The target is 2-amino-4-hydroxy-6-hydroxymethyldihydropteridine pyrophosphokinase from Gammaproteobacteria.

Target sequence: MTETIFLGLGSNLDKPIRQIYRAIGSLGEFVDSIERANLYRSNPLGPQDQPDFINTVIKGRTSLTPEDLLGFVKRIERYQQRVETIRWGPRTIDIDILYFGNLNFNSSSLKIPHPEILKRSFVAIPLLDLLTNAITPTGDRIDRNRYDASTLVRIETQEEIQWL

Starting minibinder sequence: MRLTKEEKELIEKYRSKNAAKAIKDNPEEFRETIKKLLAIERKLFKKLEKAKTEEEKEEIKEDLKDVQEVIDYLLAKFFKK

In silico complex, binder last:
């Protein structure tokens, strides 16, 4: 049985757009029919020495269970961090399971829907790119006007993508 | 609680570098093998949560380490560089 899923992807290190594309490529082994939202850049609001974040969301289909999908995505995260060879280094890619069909799943290691979806503009805004009528898989409506659009810059040109 | 004979054989088969290299050329077999190993890992995590003695916990942790090493090794052959 396959289910439609939504995954959040983010990176702020080591060519973040490349890290996101690598992660999507790896995800393709177990996630079919991938549709990707726009890429968004945000500036950290705190210390000036943090790199910009790049975020997106993908939609796809999988036959993995929620827990097995978690195990798979965590290995992608570790693999991309391992390539950087840093013991205590920063993460180069984060992959969050946002929705898994219309399932409500709650365990010690995994909560679906992801509890931060509606709190974070860098999740909600890309997610809106992929939703019909701004309605989530669990039936909630997302109001774009609740988010401060000035905190996100959509990456719109192929030239910008090549440089990040 | 111990892995079944079939589960142990699957893990041991892919500890071999030759078997791990060969599966890369068989995408469908690769996907099914990874799914089986992830299911074994999930089962072991649930057993660890229910374990009552430190001896039982240690045995389960050893089995977890074995299956996790195989999963990590196989996926590293596939992940995009």
């Amino acid at each position: 049985m396959t289910e439609t899923i939504f995954l959040g992807l983010g990176s702020n290190l080591d060519k973040p757009i490349r890290q996101i594309y690598r992660a999507i490529g790896s995800l393709g082994e177990f996630v079919d029919s991938i549709e990707r939202a726009n890429l968004y850049r945000s500036n950290p609001l705190g210390p000036q020495d943090q790199p910009d974040f790049i975020n997106t969301v993908i939609k796809g289909r999988t036959s993995l269970t929620p827990e097995d999908l978690l195990g798979f995505v965590k290995r992608i995260e570790r693999y991309q961090q391992r390539v950087e060879t840093i013991r205590w280094g920063p993460r180069t890619i984060d992959i969050d399971i946002l929705y898994f069909g219309n399932l409500n799943f709650n365990s010690s290691s995994l909560k679906i829907p992801h509890p931060e979806i509606l709190k974070r503009s860098f999740v909600a805004i890309p997610l809106l790119d992929l939703l019909t009528n701004a309605i989530t898989p669990t039936g909630d409506r997302i109001d774009r006007n609740r988010y401060d659009a000035s905190t996100l810059v959509r990456i719109e040109t192929q030239e910008e993508i090549q440089w990040l | 609680m111990r892995l079944t004979k079939e589960e142990k054989e699957l893990i041991e088969k892919y500890r071999s570098k030759n078997a791990a290299k060969a599966i890369k050329d068989n995408p469908e077999e690769f996907r099914e093998t990874i799914k089986k190993l992830l299911a074994i890992e999930r089962k072991l995590f649930k057993k660890l949560e229910k374990a009552k003695t430190e001896e039982e916990k240690e045995e389960i942790k050893e089995d977890l380490k074995d299956v996790q090493e195989v999963i990590d090794y196989l996926l590293a052959k596939f992940f995009k560089k």

All structures and outcomes here are predictions from a model, and none has been checked by experiment.

## Mutant 1: Pro27Glu + Arg31Tyr

In the binder's helix 3, Pro27 has no steady target contact, while Arg31 forms a salt bridge with target Glu29 and rests on target Phe30. What happens when they become glutamate and tyrosine?

Prediction: The pair is severely damaging, and the starting design is kept. The model cannot place the mutant confidently. Losing the salt bridge is a plausible cause, though either mutation could be responsible.

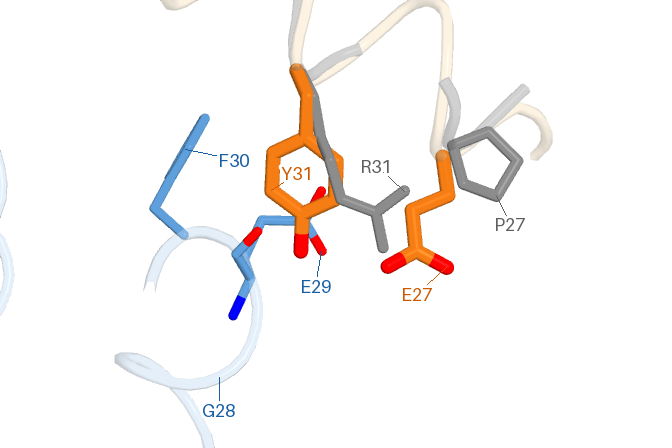
Pro27Glu + Arg31Tyr overlaid on the earlier pose near target Glu29 and Phe30, with old side chains gray, new ones orange and target residues blue. Each close-up shows one of several predicted models, with close polar atoms joined by dashes; a bond that most other predictions lack is treated as absent in the text.

## Mutant 2: Lys81Arg

Lys81, in the binder's terminal loop, hydrogen-bonds to target Tyr79 and, through its backbone, to target Arg18 and Arg22. Does a different positive side chain matter here?

Prediction: The mutation is tolerated, with no real change, and is not carried forward. Arg81 retains only the backbone bond to target Arg22, suggesting that the other bonds contribute little.

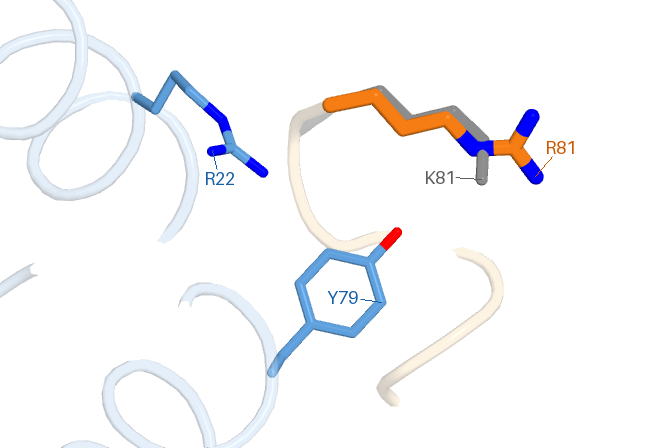
Lys81Arg beside target Arg22 and Tyr79.

## Mutant 3: Glu41Gln

Binder Glu41, in helix 3, forms a salt bridge with target Arg75. What does glutamine, similar in shape but neutral, do in its place?

Prediction: The mutant is far less likely to bind, by the model, so Glu41 stays. Gln41 still hydrogen-bonds to target Arg75, but the charge pairing is gone, as is the bond from binder Lys81 to target Tyr79. The negative charge itself appears to matter.

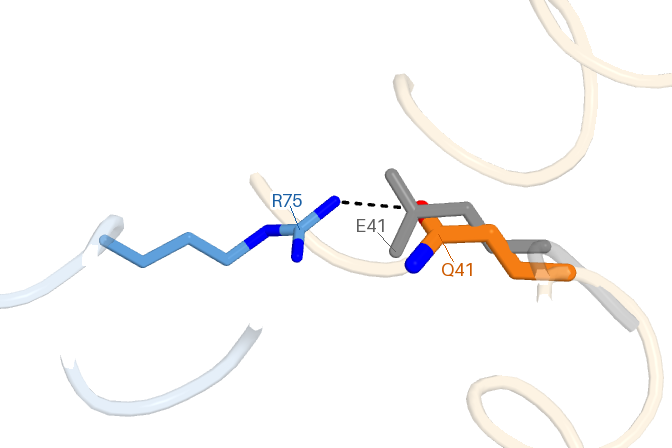
Glu41Gln beside target Arg75.

## Mutant 4: Phe78Leu + Phe79Trp

In the binder's helix 4, Phe78 lies against target Glu29, and Phe79 sits among target Ser26, Phe72, Arg75, Ile76 and Tyr79. What follows from shrinking the first and enlarging the second?

Prediction: The pair is advantageous, and this becomes the best design so far. Both positions keep their partners, and Trp79 adds a hydrogen bond to the backbone of target Ser26. Binder Lys80 loses its backbone bonds to target Arg22 and Ser26 and its contact with target Gly25. Tryptophan offers a broader ring and an NH donor, which may explain the gain, although Leu78 could also contribute.

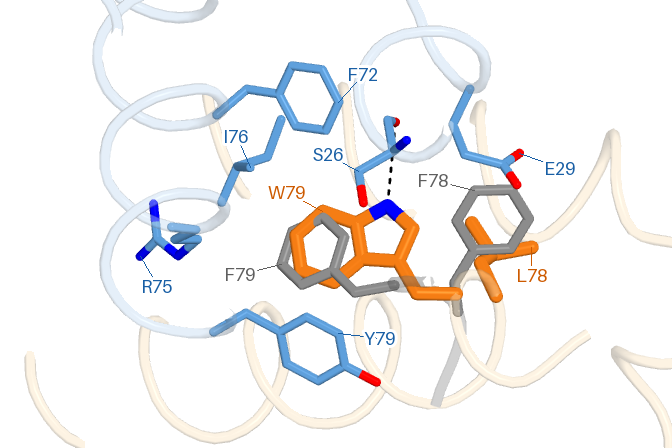
Phe78Leu + Phe79Trp among target Ser26, Glu29, Phe72, Arg75, Ile76 and Tyr79.

## Mutant 5: Asp72Tyr

Binder Asp72, in helix 4, makes salt bridges with target Arg75 and Arg78. How does an aromatic side chain fare there?

Prediction: The mutation is highly damaging and is dropped. No reliable bound arrangement emerges. Tyrosine probably fails because it puts a bulky, neutral ring where the arginines had a compact negative partner.

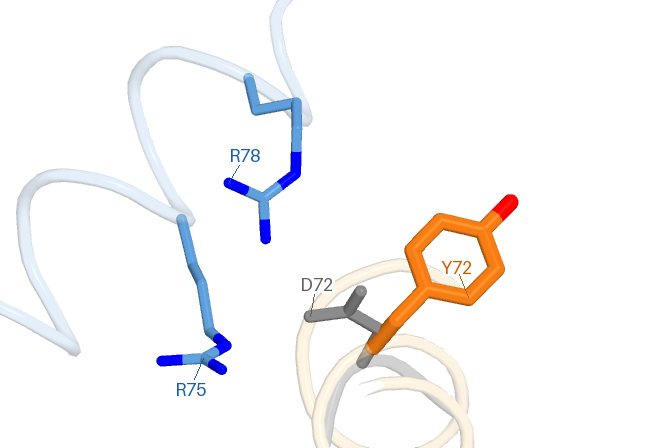
Asp72Tyr overlaid on the earlier pose, with target Arg75 and Arg78.

## Mutant 6: Gln68Asp

Binder Gln68, a turn earlier in helix 4, only grazes target Arg75. What is the effect of placing a negative charge here?

Prediction: By the model, binding becomes much less likely, and Gln68 is retained. Asp68 does form salt bridges with target Arg75 and Arg78, so the contacts do not explain the result. Aspartate's low preference for helices, or repulsion from nearby binder Asp72, might play a part.

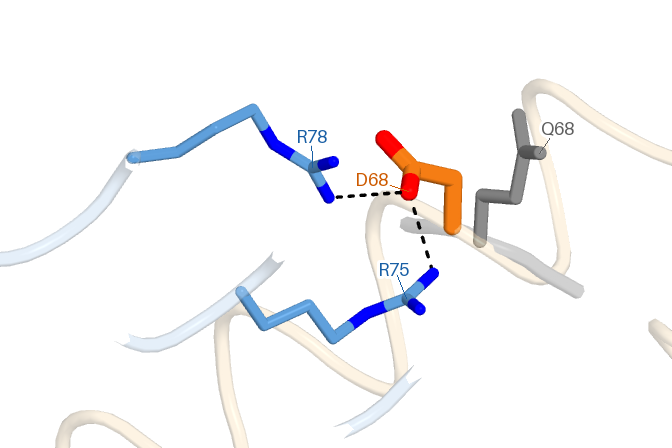
Gln68Asp beside target Arg75 and Arg78.

## Mutant 7: Arg31Tyr + Ile71Trp

Binder Arg31 touches target Phe30 and pairs with target Glu29, while binder Ile71, in helix 4, leans on target Arg75. What if both become aromatic?

Prediction: This combination is severely damaging and is discarded. The model finds no convincing placement. Both mutants containing Arg31Tyr fare badly, which casts suspicion on losing that salt bridge, but the mutation is never made alone, and Trp71 might also crowd the interface.

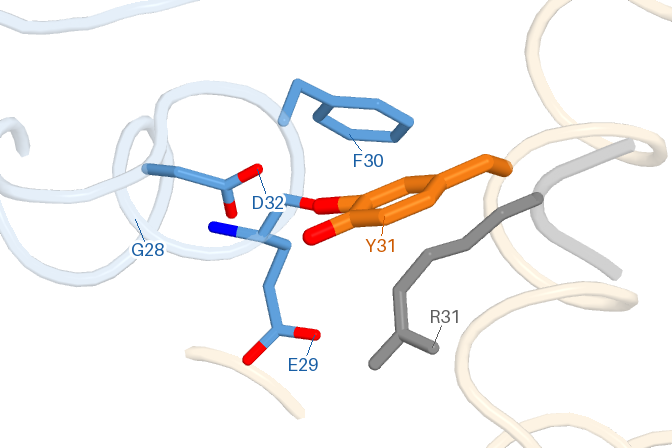
Arg31Tyr near target Gly28, Glu29, Phe30 and Asp32.

## Mutant 8: Leu38Asn + Trp79Glu

Binder Leu38, in helix 3, contacts target Asp68. Binder Trp79 bonds to the backbone of target Ser26 and nestles against target Phe72, Arg75, Ile76 and Tyr79. How do polar replacements compare?

Prediction: The model makes this mutant far less likely to bind, and neither mutation is kept. Its position on the target is uncertain. Putting a charge into tryptophan's largely hydrophobic site is probably costly, though the effect of Asn38 cannot be separated out.

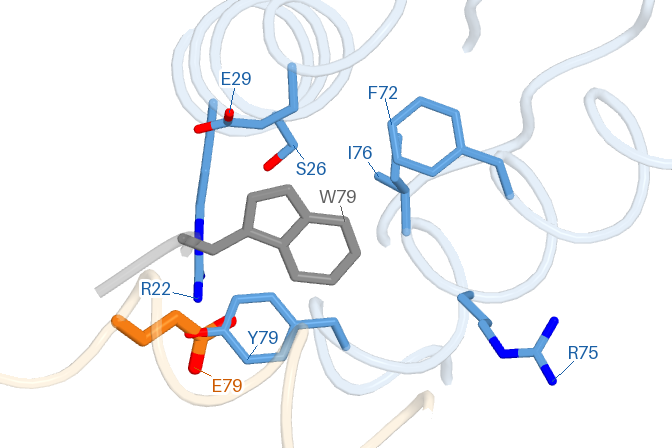
Trp79Glu overlaid on the earlier pose, with target Ser26, Phe72, Arg75, Ile76 and Tyr79.

## Mutant 9: Ile34Leu + Leu38Lys

Along the binder's helix 3, Ile34 rests on target Phe30 and Leu38 on target Asp68. What comes of reshaping the first and giving the second a positive charge?

Prediction: Together they are highly damaging, so the best design so far stands. No dependable complex is found. Although lysine could in principle pair with target Asp68, this stretch may need closely fitted hydrophobic side chains, a fit that either mutation could disturb.

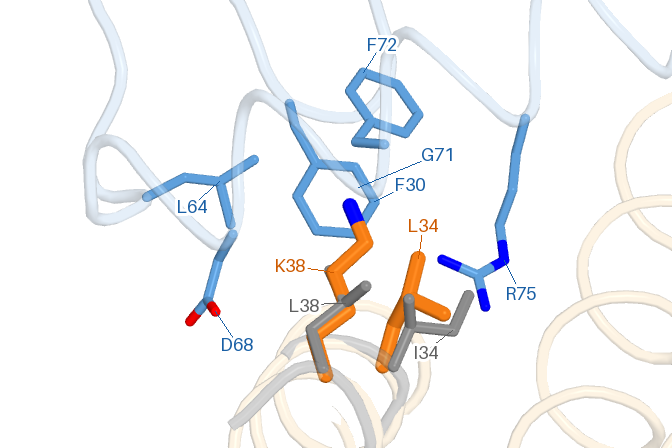
Ile34Leu + Leu38Lys overlaid on the earlier pose, with target Phe30, Leu64, Asp68 and Phe72.

## Mutant 10: Glu49Tyr + Ala76Asp

Binder Glu49, in helix 3, only brushes target Ser108, and binder Ala76, in helix 4, has similarly slight contact with target Tyr79. What happens when they become tyrosine and aspartate?

Prediction: Binding is much less likely, by the model, and both mutations are left behind. The mutant cannot be placed with confidence. Asp76 may weaken the helix or sit poorly against the target's aromatic ring, but Tyr49 could share the blame.

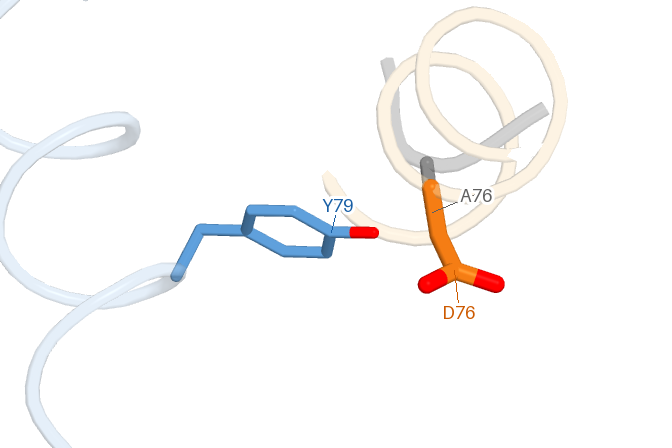
Ala76Asp beside target Tyr79.

## Mutant 11: Glu49Leu + Leu78Arg

Binder Glu49 lies just within reach of target Ser108, and binder Leu78 sits against target Glu29. How does the design respond to leucine at the first site and arginine at the second?

Prediction: The pair is tolerated, with no clear gain, and is not adopted. Leu49 has no steady target contact, while Arg78 forms a salt bridge with target Glu29. Binder Phe30 also gains contact with that glutamate, but binder Trp79 loses its bond to target Ser26. These changes may offset each other.

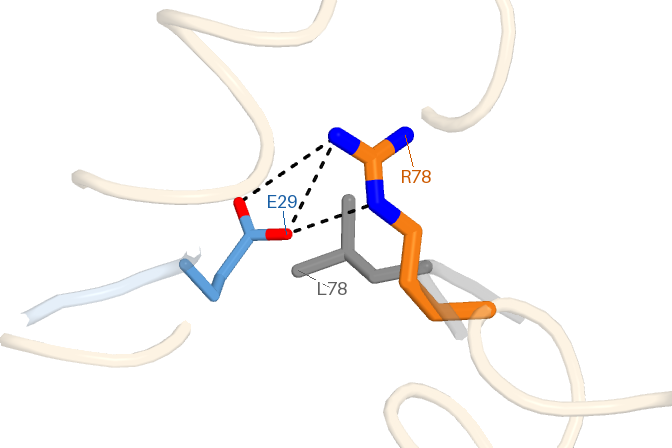
Leu78Arg beside target Glu29.

## Mutant 12: Lys35Gly

Binder Lys35, in helix 3, lies along target Phe30 and Leu64 and hydrogen-bonds to target Ser63. What does removing its side chain do?

Prediction: Removal is severely damaging, and lysine stays. The model settles on no trustworthy arrangement. Glycine supplies neither lysine's hydrocarbon stem nor its polar tip, which likely accounts for the loss, and it may loosen the helix too.

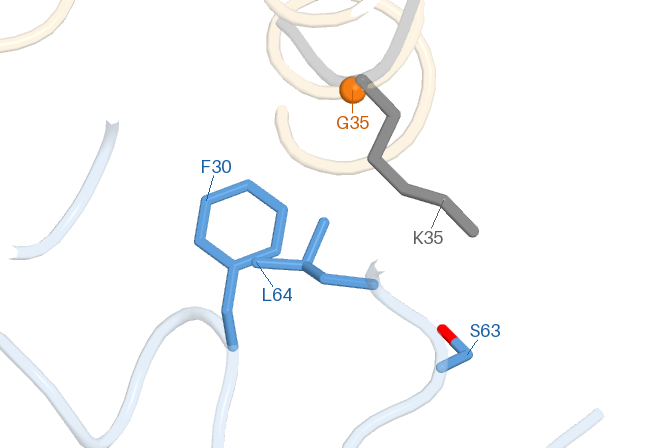
Lys35Gly near target Phe30, Ser63 and Leu64.

## Mutant 13: Lys35Val

What if the same binder lysine, with its contacts to target Phe30, Ser63 and Leu64, becomes a short, hydrophobic valine?

Prediction: This mutant is also far less likely to bind, by the model, and is set aside. Val35 reaches only target Phe30. Binder Trp79 loses its bond to target Ser26 and gains a backbone bond to target Tyr79. Taken with the glycine result, this suggests that position 35 needs length and a hydrogen-bonding tip.

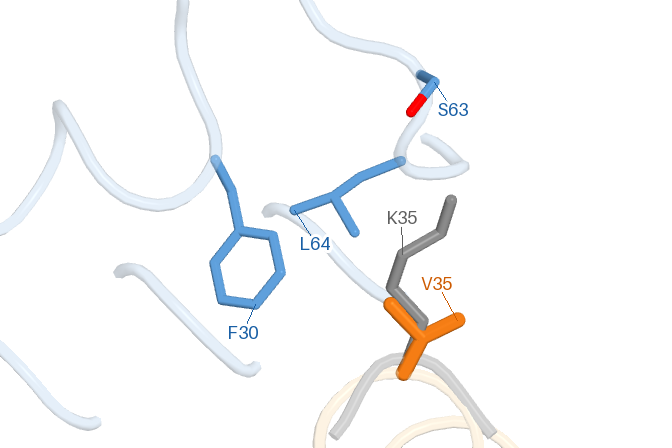
Lys35Val near target Phe30, Ser63 and Leu64.

## Mutant 14: Lys81Arg

In the best design so far, which carries Phe78Leu + Phe79Trp, the binder's terminal Lys81 makes no lasting contact with the target. What does arginine do in this setting?

Prediction: The mutant is more likely to bind, by the model, and becomes the best design so far. Arg81 forms a salt bridge with target Glu29, the probable source of the gain. The same mutation is neutral in the starting design, so the changes at positions 78 and 79 may alter what the tail can reach.

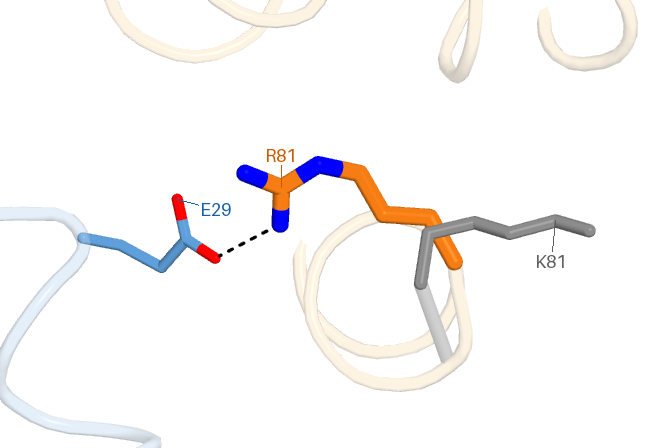
Lys81Arg beside target Glu29.

## Mutant 15: Met1Gly

Met1, in the binder's opening loop, has no steady partner on the target. Does trimming it to glycine make a difference?

Prediction: The mutation is tolerated, leaving the outcome about the same, and is not kept. Gly1 has no steady partner either, so this end probably contributes little to the interface.

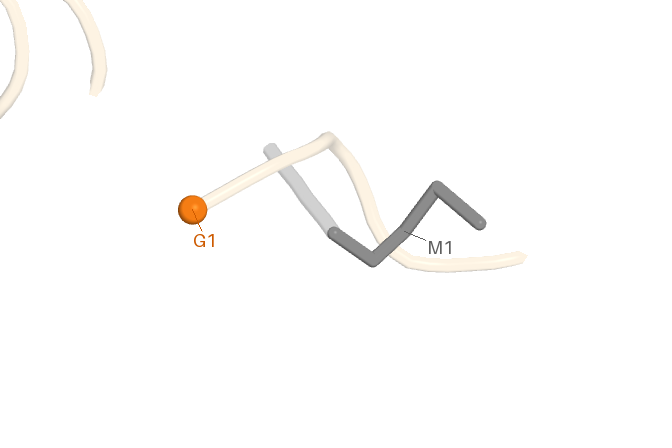
Met1Gly, with the earlier binder overlaid on the new pose and no target residue close enough to draw.

## Mutant 16: Leu38Trp

Binder Leu38, in helix 3, rests against target Asp68. How does a much larger hydrophobic side chain fare?

Prediction: The mutation is damaging, though less so than the earlier setbacks, and leucine stays. Trp38 touches target Phe30, Leu64, Asp68 and Phe72, but binder Lys35 loses its hydrogen bond to target Ser63. The ring may disturb its neighbour enough to outweigh the extra packing.

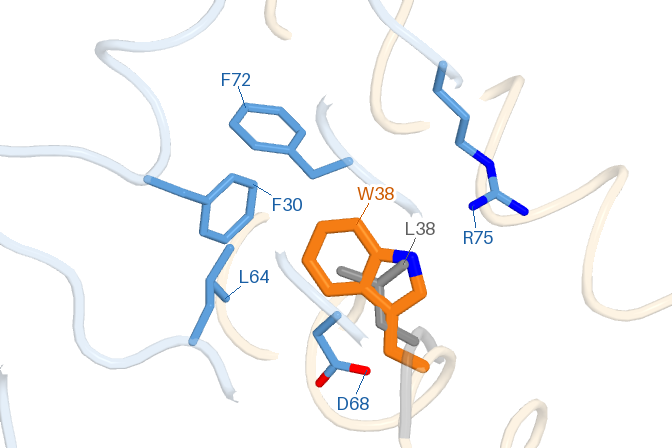
Leu38Trp among target Phe30, Leu64, Asp68, Phe72 and Arg75.

## What the predictions favor

The best design overall is mutant 14, which carries Phe78Leu + Phe79Trp + Lys81Arg. By the model, it is more likely to bind than the starting design, and its interface is predicted with confidence.

Final sequence: MRLTKEEKELIEKYRSKNAAKAIKDNPEEFRETIKKLLAIERKLFKKLEKAKTEEEKEEIKEDLKDVQEVIDYLLAKLWKR

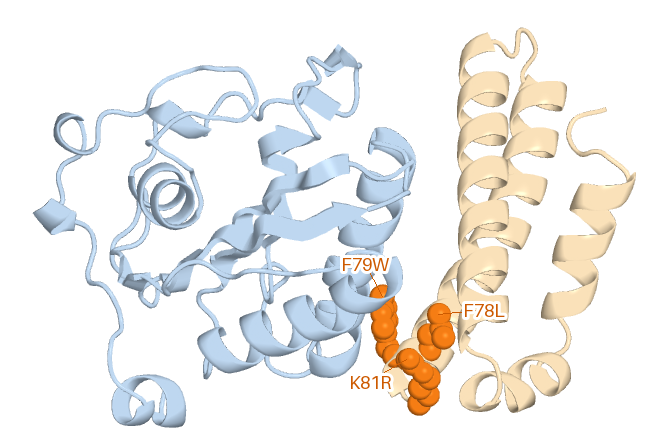
The final complex, with the target pale blue, the binder pale orange and the side chains of Phe78Leu + Phe79Trp + Lys81Arg as orange spheres.

The predictions favor a binder that combines matched charges with fitted hydrophobic packing. Acidic Glu41 and Asp72 on the binder meet target Arg75, while binder Arg31 and Arg81 meet target Glu29. Binder position 79 suits a large aromatic residue beside target Phe72, Ile76 and Tyr79, with tryptophan plus Leu78 the best combination tried. Position 35 favors lysine's reach toward target Ser63 and Leu64, and position 38 a medium hydrophobic side chain. Binder Ile34, Ile71 and Leu75 add packing, and binder Arg42 pairs with target Asp68, though none of these is probed alone.

The predictions argue against neutralizing the binder's acids at 41 and 72, shortening Lys35, enlarging Leu38 to tryptophan or placing aspartate at 68. Less certainly, since the evidence comes from paired mutations, they also disfavor tyrosine at 31, polar residues at 38 and acids at 76 or 79.